The target was a transcriptional regulator from Negativicutes containing an XRE-family HTH domain.

Target sequence: MRLKELRLRQNLNQKDIAKYINKTTQAYSLYERGERDPDSATLILLADFFDVSLDYLLGRTDQSKPTIPPVEKASGDLPQEALDRIEEFKDLMRLKYGKNQ

Starting nanobody, numbered sequentially along the chain: QVQLQESGGGLEQAGDSLRLSCAASGLTVRLYGMGWFRQAPGKEREFVAYIRPVSGRTYYTNSVKGRFTISRDNAKNTVYLQMNSLKPEDTAVYYCARIYGSSLYYPHGASHYWGQGTQVTVSS

Computed backbone of the complex, before any changes:
Amino acid sequence: MRLKELRLRQNLNQKDIAKYINKTTQAYSLYERGERDPDSATLILLADFFDVSLDYLLGRTDQSKPTIPPVEKASGDLPQEALDRIEEFKDLMRLKYGKNQ
Amino acid sequence: QVQLQESGGGLEQAGDSLRLSCAASGLTVRLYGMGWFRQAPGKEREFVAYIRPVSGRTYYTNSVKGRFTISRDNAKNTVYLQMNSLKPEDTAVYYCARIYGSSLYYPHGASHYWGQGTQVTVSS
Repeated sequence: MRLKELRLRQNLNQKDIAKYINKTTQAYSLYERGERDPDSATLILLADFFDVSLDYLLGRTDQSKPTIPPVEKASGDLPQEALDRIEEFKDLMRLKYGKNQ
Repeated sequence: QVQLQESGGGLEQAGDSLRLSCAASGLTVRLYGMGWFRQAPGKEREFVAYIRPVSGRTYYTNSVKGRFTISRDNAKNTVYLQMNSLKPEDTAVYYCARIYGSSLYYPHGASHYWGQGTQVTVSS
């Protein structure tokens, strides 16, 4: 997970990020060191804070911009940002509830 | 303690421009999603504009795209809404808000922190 890299690149303290995600600085520090996994809601907030895809945040790609496959359109199509967040949420669910759930 | 103070509202004629300011204390505007919402009499508060934390990427409701610009001055800890080509339908109380997460589409849950609002009135 690229938390330390992203934080240092933006010249931020751990306290700044912890406050945004509504966690203690100690909890964020554990996430950054890999000693505790953030829940799915916290991962979404972290990706939102840094304006990166969940795949980039998790280290699955070197591209910070999300890649969205062609999606079947429904009535009342969503803006592209909302579609990006939907894909990130789906990937989170696969990660959290994969073959063991 | 977070406080948001809007200013710059007034009475304008259609086609005029106006800049709203939102001075923040108790938070650093660069580190949070910040937005503008508006409420016309008898209507629900609606989303106008949003600026993301850190990156500063911006988003707008369709009715103001190309006319309104959200920006921030990190040194002054202030968020702006530049409103050009004003229309009578822009008449509303404008609120600055800290938006929690990326919930642009849930305005009633957007933040626990709202300003008191500034009135913008546009006559034809």

All structures and binding effects described here were computed, and none was measured.

V54P, S55Y and S102A in the binder were expected to lower affinity greatly. In CDR2, V54 had rested against target Q10 and F49, and S55 had hydrogen-bonded to target D51, while S102 in CDR3 only grazed target D48. The mutant had no reliable pose. Proline may have distorted the loop, or tyrosine may have been too large for the serine's place.

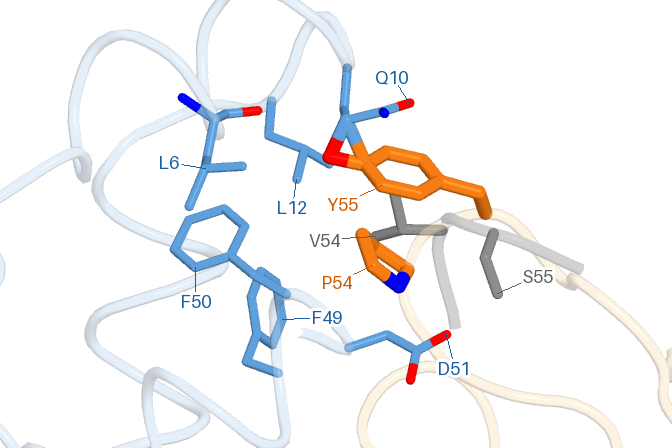
Binder S55Y and V54P near target Q10, F49 and D51, with old side chains gray, new ones orange and target residues blue. Dashes in these pictures mark polar contacts in a single prediction; a bond that most other predictions lack is treated as absent in the text.

For L31I, R52E and R57Y, predicted binding deteriorated sharply relative to the incumbent, still the starting design. Binder R52 had formed salt bridges with target D48 and D51, binder R57 had paired with D51 too, and binder L31 had touched target D16. No convincing complex emerged, plausibly because two favorable charges were removed and a repulsive one was set beside the aspartates.

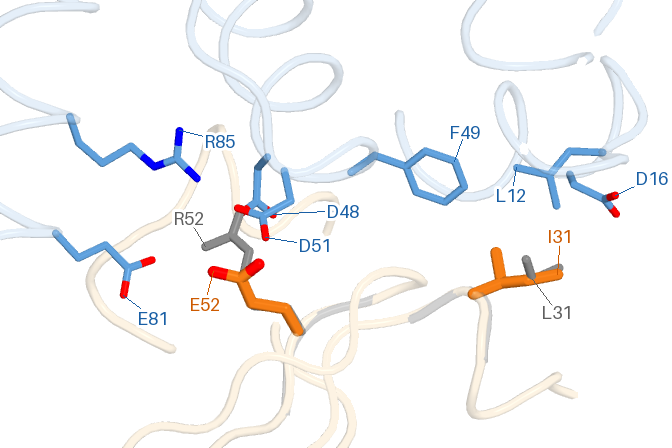
Binder R52E and L31I, overlaid on the earlier pose, with target D16, D48 and D51.

The L31G, Y50L, R57N mutant, set against the incumbent, was modelled as a much weaker binder. It could not be placed with confidence. Glycine removed the side chain that had met target D16, and neutral asparagine could not reproduce the salt bridge to target D51. Binder Y50 had made no consistent contact, though it may have supported the loops.

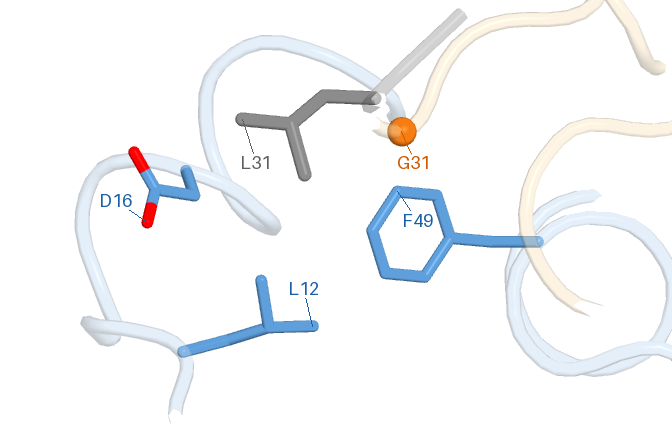
Binder L31G, overlaid on the earlier pose, with target L12, D16 and F49.

R30D, Y100N and G101A in the binder were expected to cost a great deal of affinity. Binder R30 had hydrogen-bonded to target Q10, Y100 had lain against target L45, and G101 had brushed target Y20, L45 and D48. With three replacements and no dependable pose, the loss could not be assigned to any one.

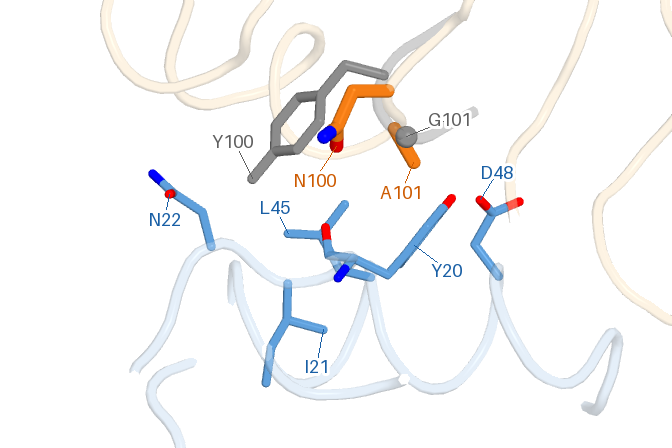
Binder Y100N and G101A, overlaid on the earlier pose, with target Y20, L45 and D48.

With R30E alone, predicted binding fell far below the incumbent's, and the pose became uncertain. This isolated the CDR1 arginine that had hydrogen-bonded to target Q10. Arginine is a long, positive hydrogen-bond donor, whereas glutamate is a shorter, negative acceptor. The position seemed to tolerate acids poorly, which also fitted the preceding aspartate mutant.

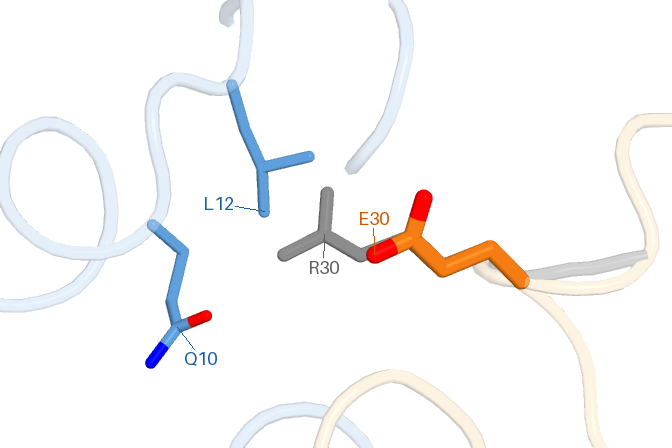
Binder R30E, overlaid on the earlier pose, with target Q10 and L12.

The P53V, V54Y, Y59A mutant was computed to bind far more weakly than the incumbent. Binder P53 had nestled against target Y20 and F49, with V54 sharing the latter ring, while binder Y59 had no regular partner. No trustworthy pose remained. Losing the rigid proline and enlarging its neighbor may have spoiled a close fit against the aromatic rings.

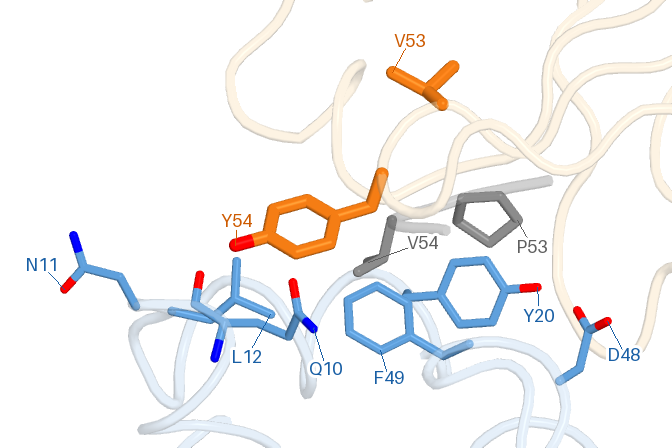
Binder V54Y and P53V, overlaid on the earlier pose, with target Q10, Y20 and F49.

G33R in the binder was expected to lower affinity. This CDR1 glycine had made no lasting contact with the target, and the mutant's placement was unreliable, so contacts did not explain the result. There may simply have been too little room for a long side chain.

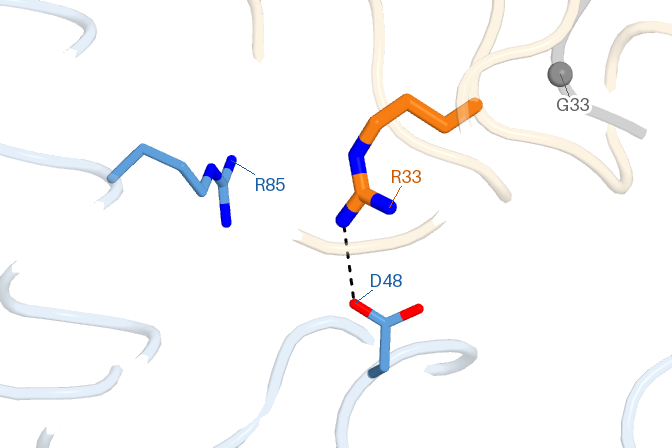
Binder G33R with target D48 and R85.

For Y106R, predicted binding improved greatly relative to the incumbent. Neither tyrosine nor arginine at this CDR3 position held a steady contact with the target, but the binder adopted a different pose. The effect was presumably indirect, perhaps through loop conformation or overall charge. This mutant became the incumbent.

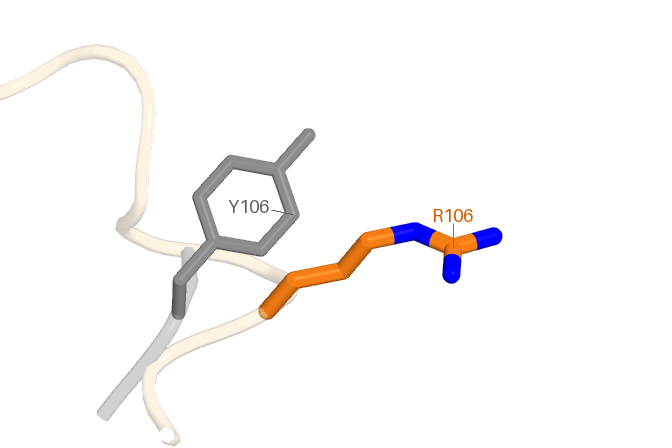
Binder Y106R, with no target residue near enough to be drawn.

The G101P, S102G, S103G mutant, set against that incumbent, was a stronger predicted binder. Binder G101 had only skimmed target P70, whereas P101 packed against target Y20, and the backbone of binder G102 hydrogen-bonded to the same tyrosine. Position 103 stayed out of contact. As the pose shifted, binder R30 gained a hydrogen bond to the backbone of target Q10, binder Y50 left target P70, and binder R52 lost hydrogen bonds to target T67 and the I68 backbone. A rigid proline followed by flexible glycines may have let CDR3 turn against the tyrosine. All three replacements were carried forward.

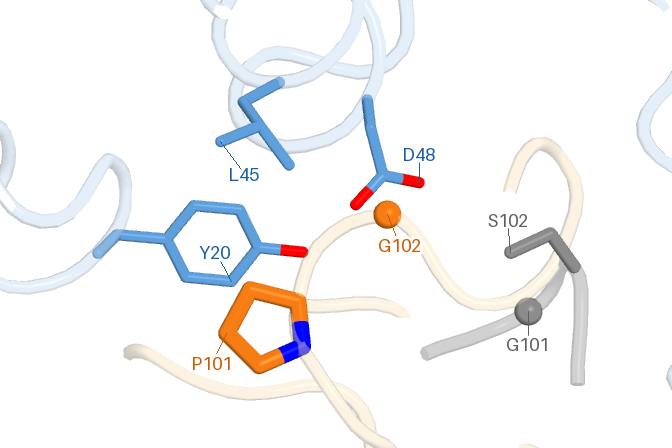
Binder S102G and G101P with target Y20, L45 and D48, the old binder overlaid on the new pose.

Y100E, L104D and H108P in the binder were expected to raise affinity. Of the old residues, only L104 had reached the target, lightly touching its V71 and A82, and none of the new ones made a persistent contact. The pose shifted, but no new interaction accounted for the gain. Proline may have helped to shape CDR3. The incumbent now included these three as well.

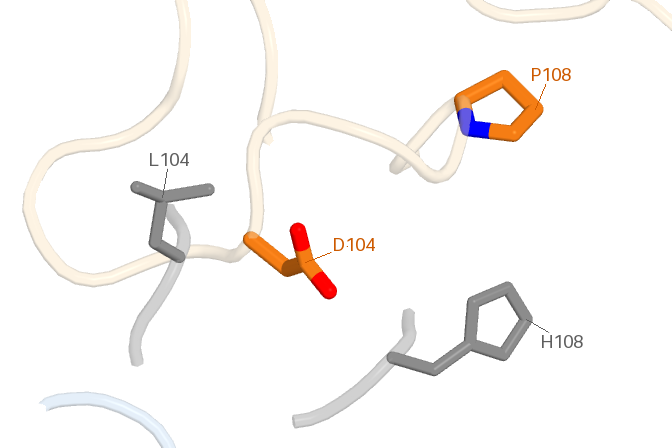
Binder L104D and H108P, the old binder overlaid on the new pose, with no target residue close enough to draw.

For R30N, P53Y and S55K, predicted binding deteriorated severely. Binder R30 had hydrogen-bonded to both the side chain and backbone of target Q10, P53 had fitted against target Y20 and F49, and S55 had bonded to target D51. No credible pose was found. Lysine might seem suited to an aspartate, but any benefit was apparently outweighed by disturbing three contact points together.

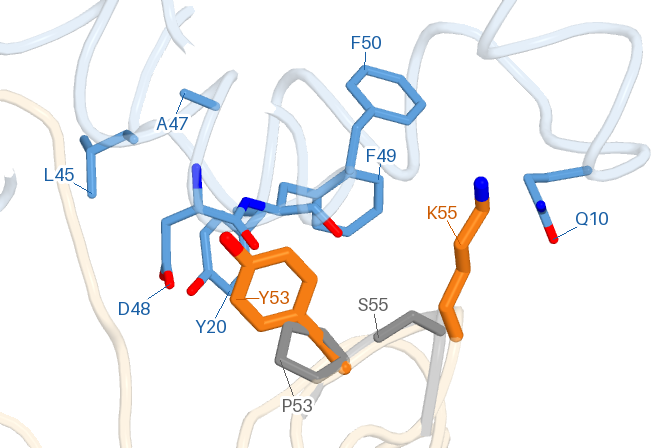
Binder P53Y and S55K, overlaid on the earlier pose, with target Y20, D48 and F49.

The E100R, P108H, S111A mutant was modelled as a weaker binder than the incumbent. The pose shifted, although none of these positions steadily engaged the target before or after. Reversing the charge at binder position 100 and restoring histidine at 108 altered two recently adopted residues, hinting that CDR3 charge or shape mattered away from the interface.

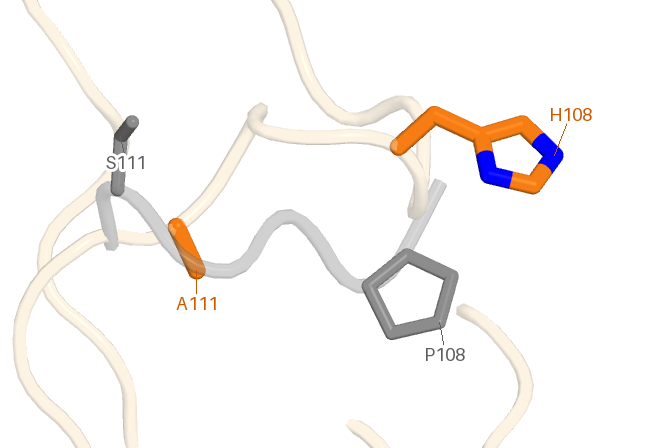
Binder P108H and S111A, the old binder overlaid on the new pose, with no target residue in drawing range.

L31M, R52Y and R57K in the binder were expected to reduce affinity drastically. The mutant lacked a reliable pose. Binder R52 had bridged target D48 and D51 and hydrogen-bonded to the D48 backbone, a network that uncharged tyrosine could hardly reproduce. That seemed the likeliest cause, although the milder replacements could have disturbed binder L31's contact with target D16 and R57's with target D51.

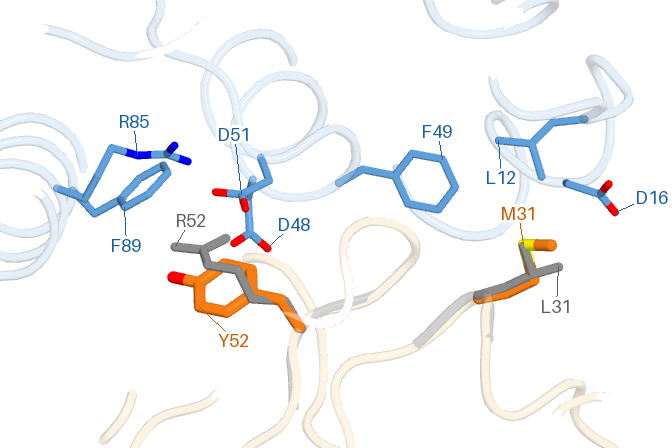
Binder R52Y and L31M, overlaid on the earlier pose, with target D16, D48 and D51.

With R52K, P101Y and R106Q, computed binding dropped steeply relative to the incumbent. In a different pose, binder K52 kept the salt bridges to target D48 and D51 but lacked the backbone hydrogen bond. Binder Y101 lay against target D48, whereas proline had met target Y20. Binder Q106 remained out of contact but removed a previously beneficial arginine, so any of the three could have contributed.

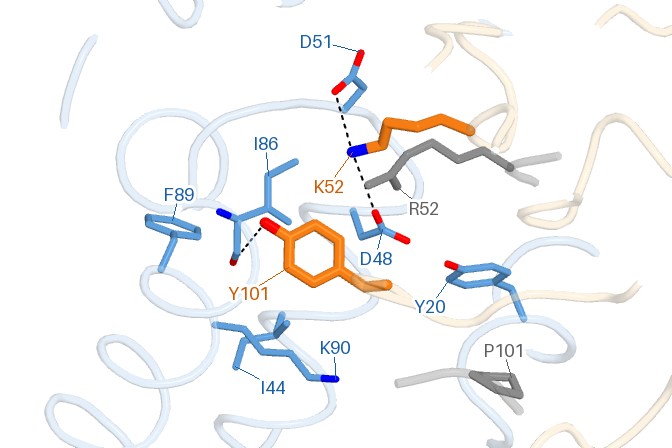
Binder R52K and P101Y with target Y20, D48 and D51.

The S111V mutant was predicted to bind about as well as the incumbent. Neither side chain had a stable target contact, and although the pose shifted, this CDR3 position seemed to tolerate a small hydrophobic residue. The replacement was not kept.

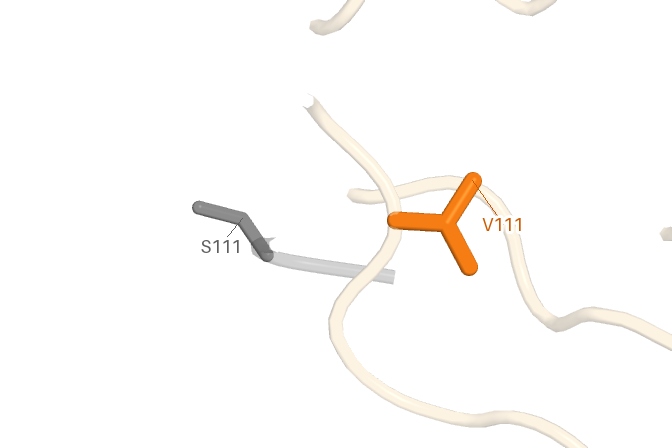
Binder S111V, the old binder overlaid on the new pose, with no target residue near enough to show.

R52K, S55E and P101V in the binder were expected to lower affinity substantially. The pose changed, and binder K52 again paired with both target aspartates without the backbone hydrogen bond. Binder E55 hydrogen-bonded to target Q10 instead of D51 while still lying against that aspartate, a potentially repulsive pairing. Binder V101 met target L45 instead of Y20. Both K52 mutants suggested that arginine offered more than charge, but neither isolated it.

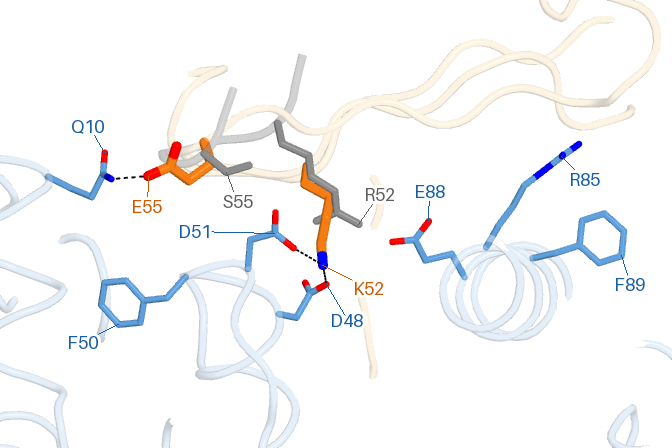
Binder R52K and S55E with target Q10, D48 and D51.

For V54F, predicted binding deteriorated greatly relative to the incumbent. The binder's valine had sat against target Q10 and F49, and with phenylalanine no dependable pose remained. Since both are hydrophobic, size and shape were the probable problem, consistent with the earlier mutants carrying tyrosine or proline here.

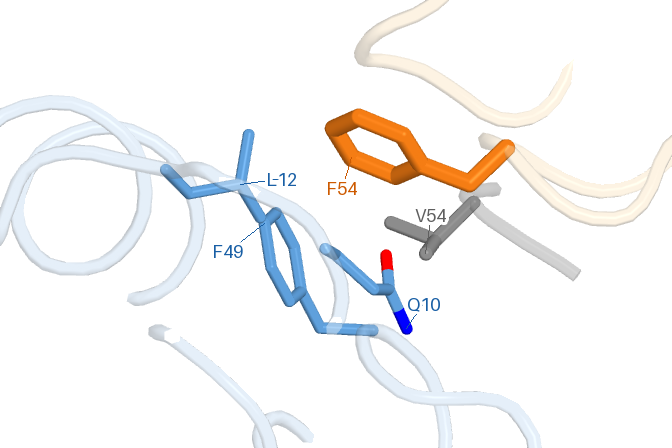
Binder V54F with target Q10, L12 and F49.

The V54F, Y59F, P101Y mutant was a far weaker predicted binder than the incumbent. It too could not be placed reliably. Binder Y59 had no steady partner, while P101 had packed against target Y20. Because V54F alone had sufficed for a large loss, this said little about the other two replacements.

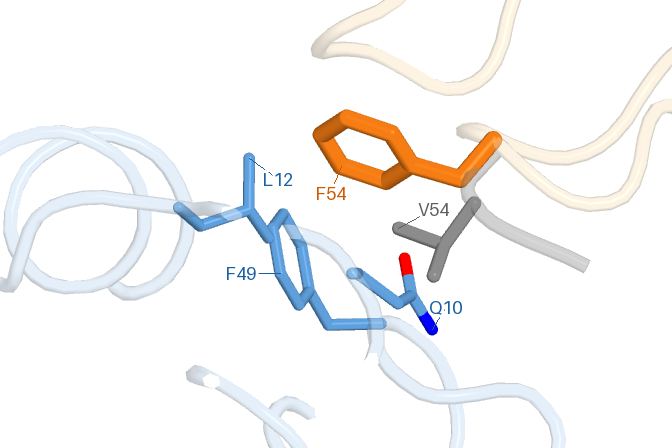
Binder V54F in the triple mutant, with target Q10, L12 and F49.

The best design overall carried Y100E, G101P, S102G, S103G, L104D, Y106R and H108P, all in CDR3. It had a confidently modelled interface and was predicted to bind far better than the starting nanobody.

Final sequence: QVQLQESGGGLEQAGDSLRLSCAASGLTVRLYGMGWFRQAPGKEREFVAYIRPVSGRTYYTNSVKGRFTISRDNAKNTVYLQMNSLKPEDTAVYYCARIEPGGDYRPPGASHYWGQGTQVTVSS

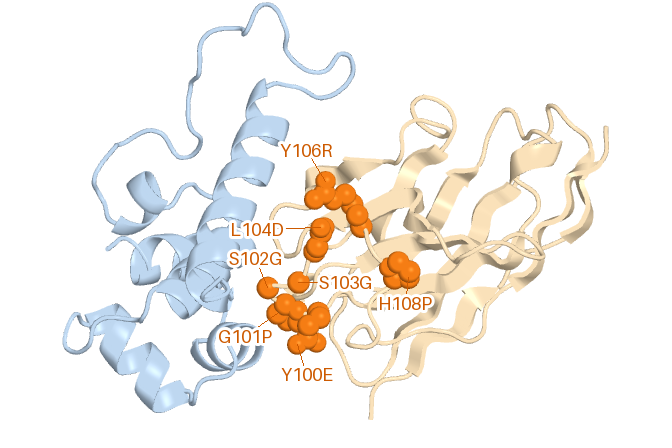
The whole final complex, with the target pale blue, the binder pale orange and side chains that differ from the start as orange spheres.

The predictions favored a binder that met target D48 and D51 with arginines at 52 and 57 and a small hydrogen-bonding serine at 55. They favored compact nonpolar residues against the target's aromatic rings: binder P53 on Y20 and F49, V54 on F49, and P101 on Y20. In CDR1, R30 supplied hydrogen bonds to target Q10, while L31 and Y32 covered target D16 and Y20, respectively. Among these binder positions, only 30 and 54 were tested singly, and 32 was never varied.

The changes to avoid were acids at binder positions 30, 52 or 55, bulky rings at 53 to 55, and arginine at 33, and even lysine at 52 looked doubtful. Predicted affinity rose when CDR1 and CDR2 were preserved and CDR3 was adjusted, with a proline and glycines beside target Y20 and an arginine at binder position 106 that seemed to act indirectly.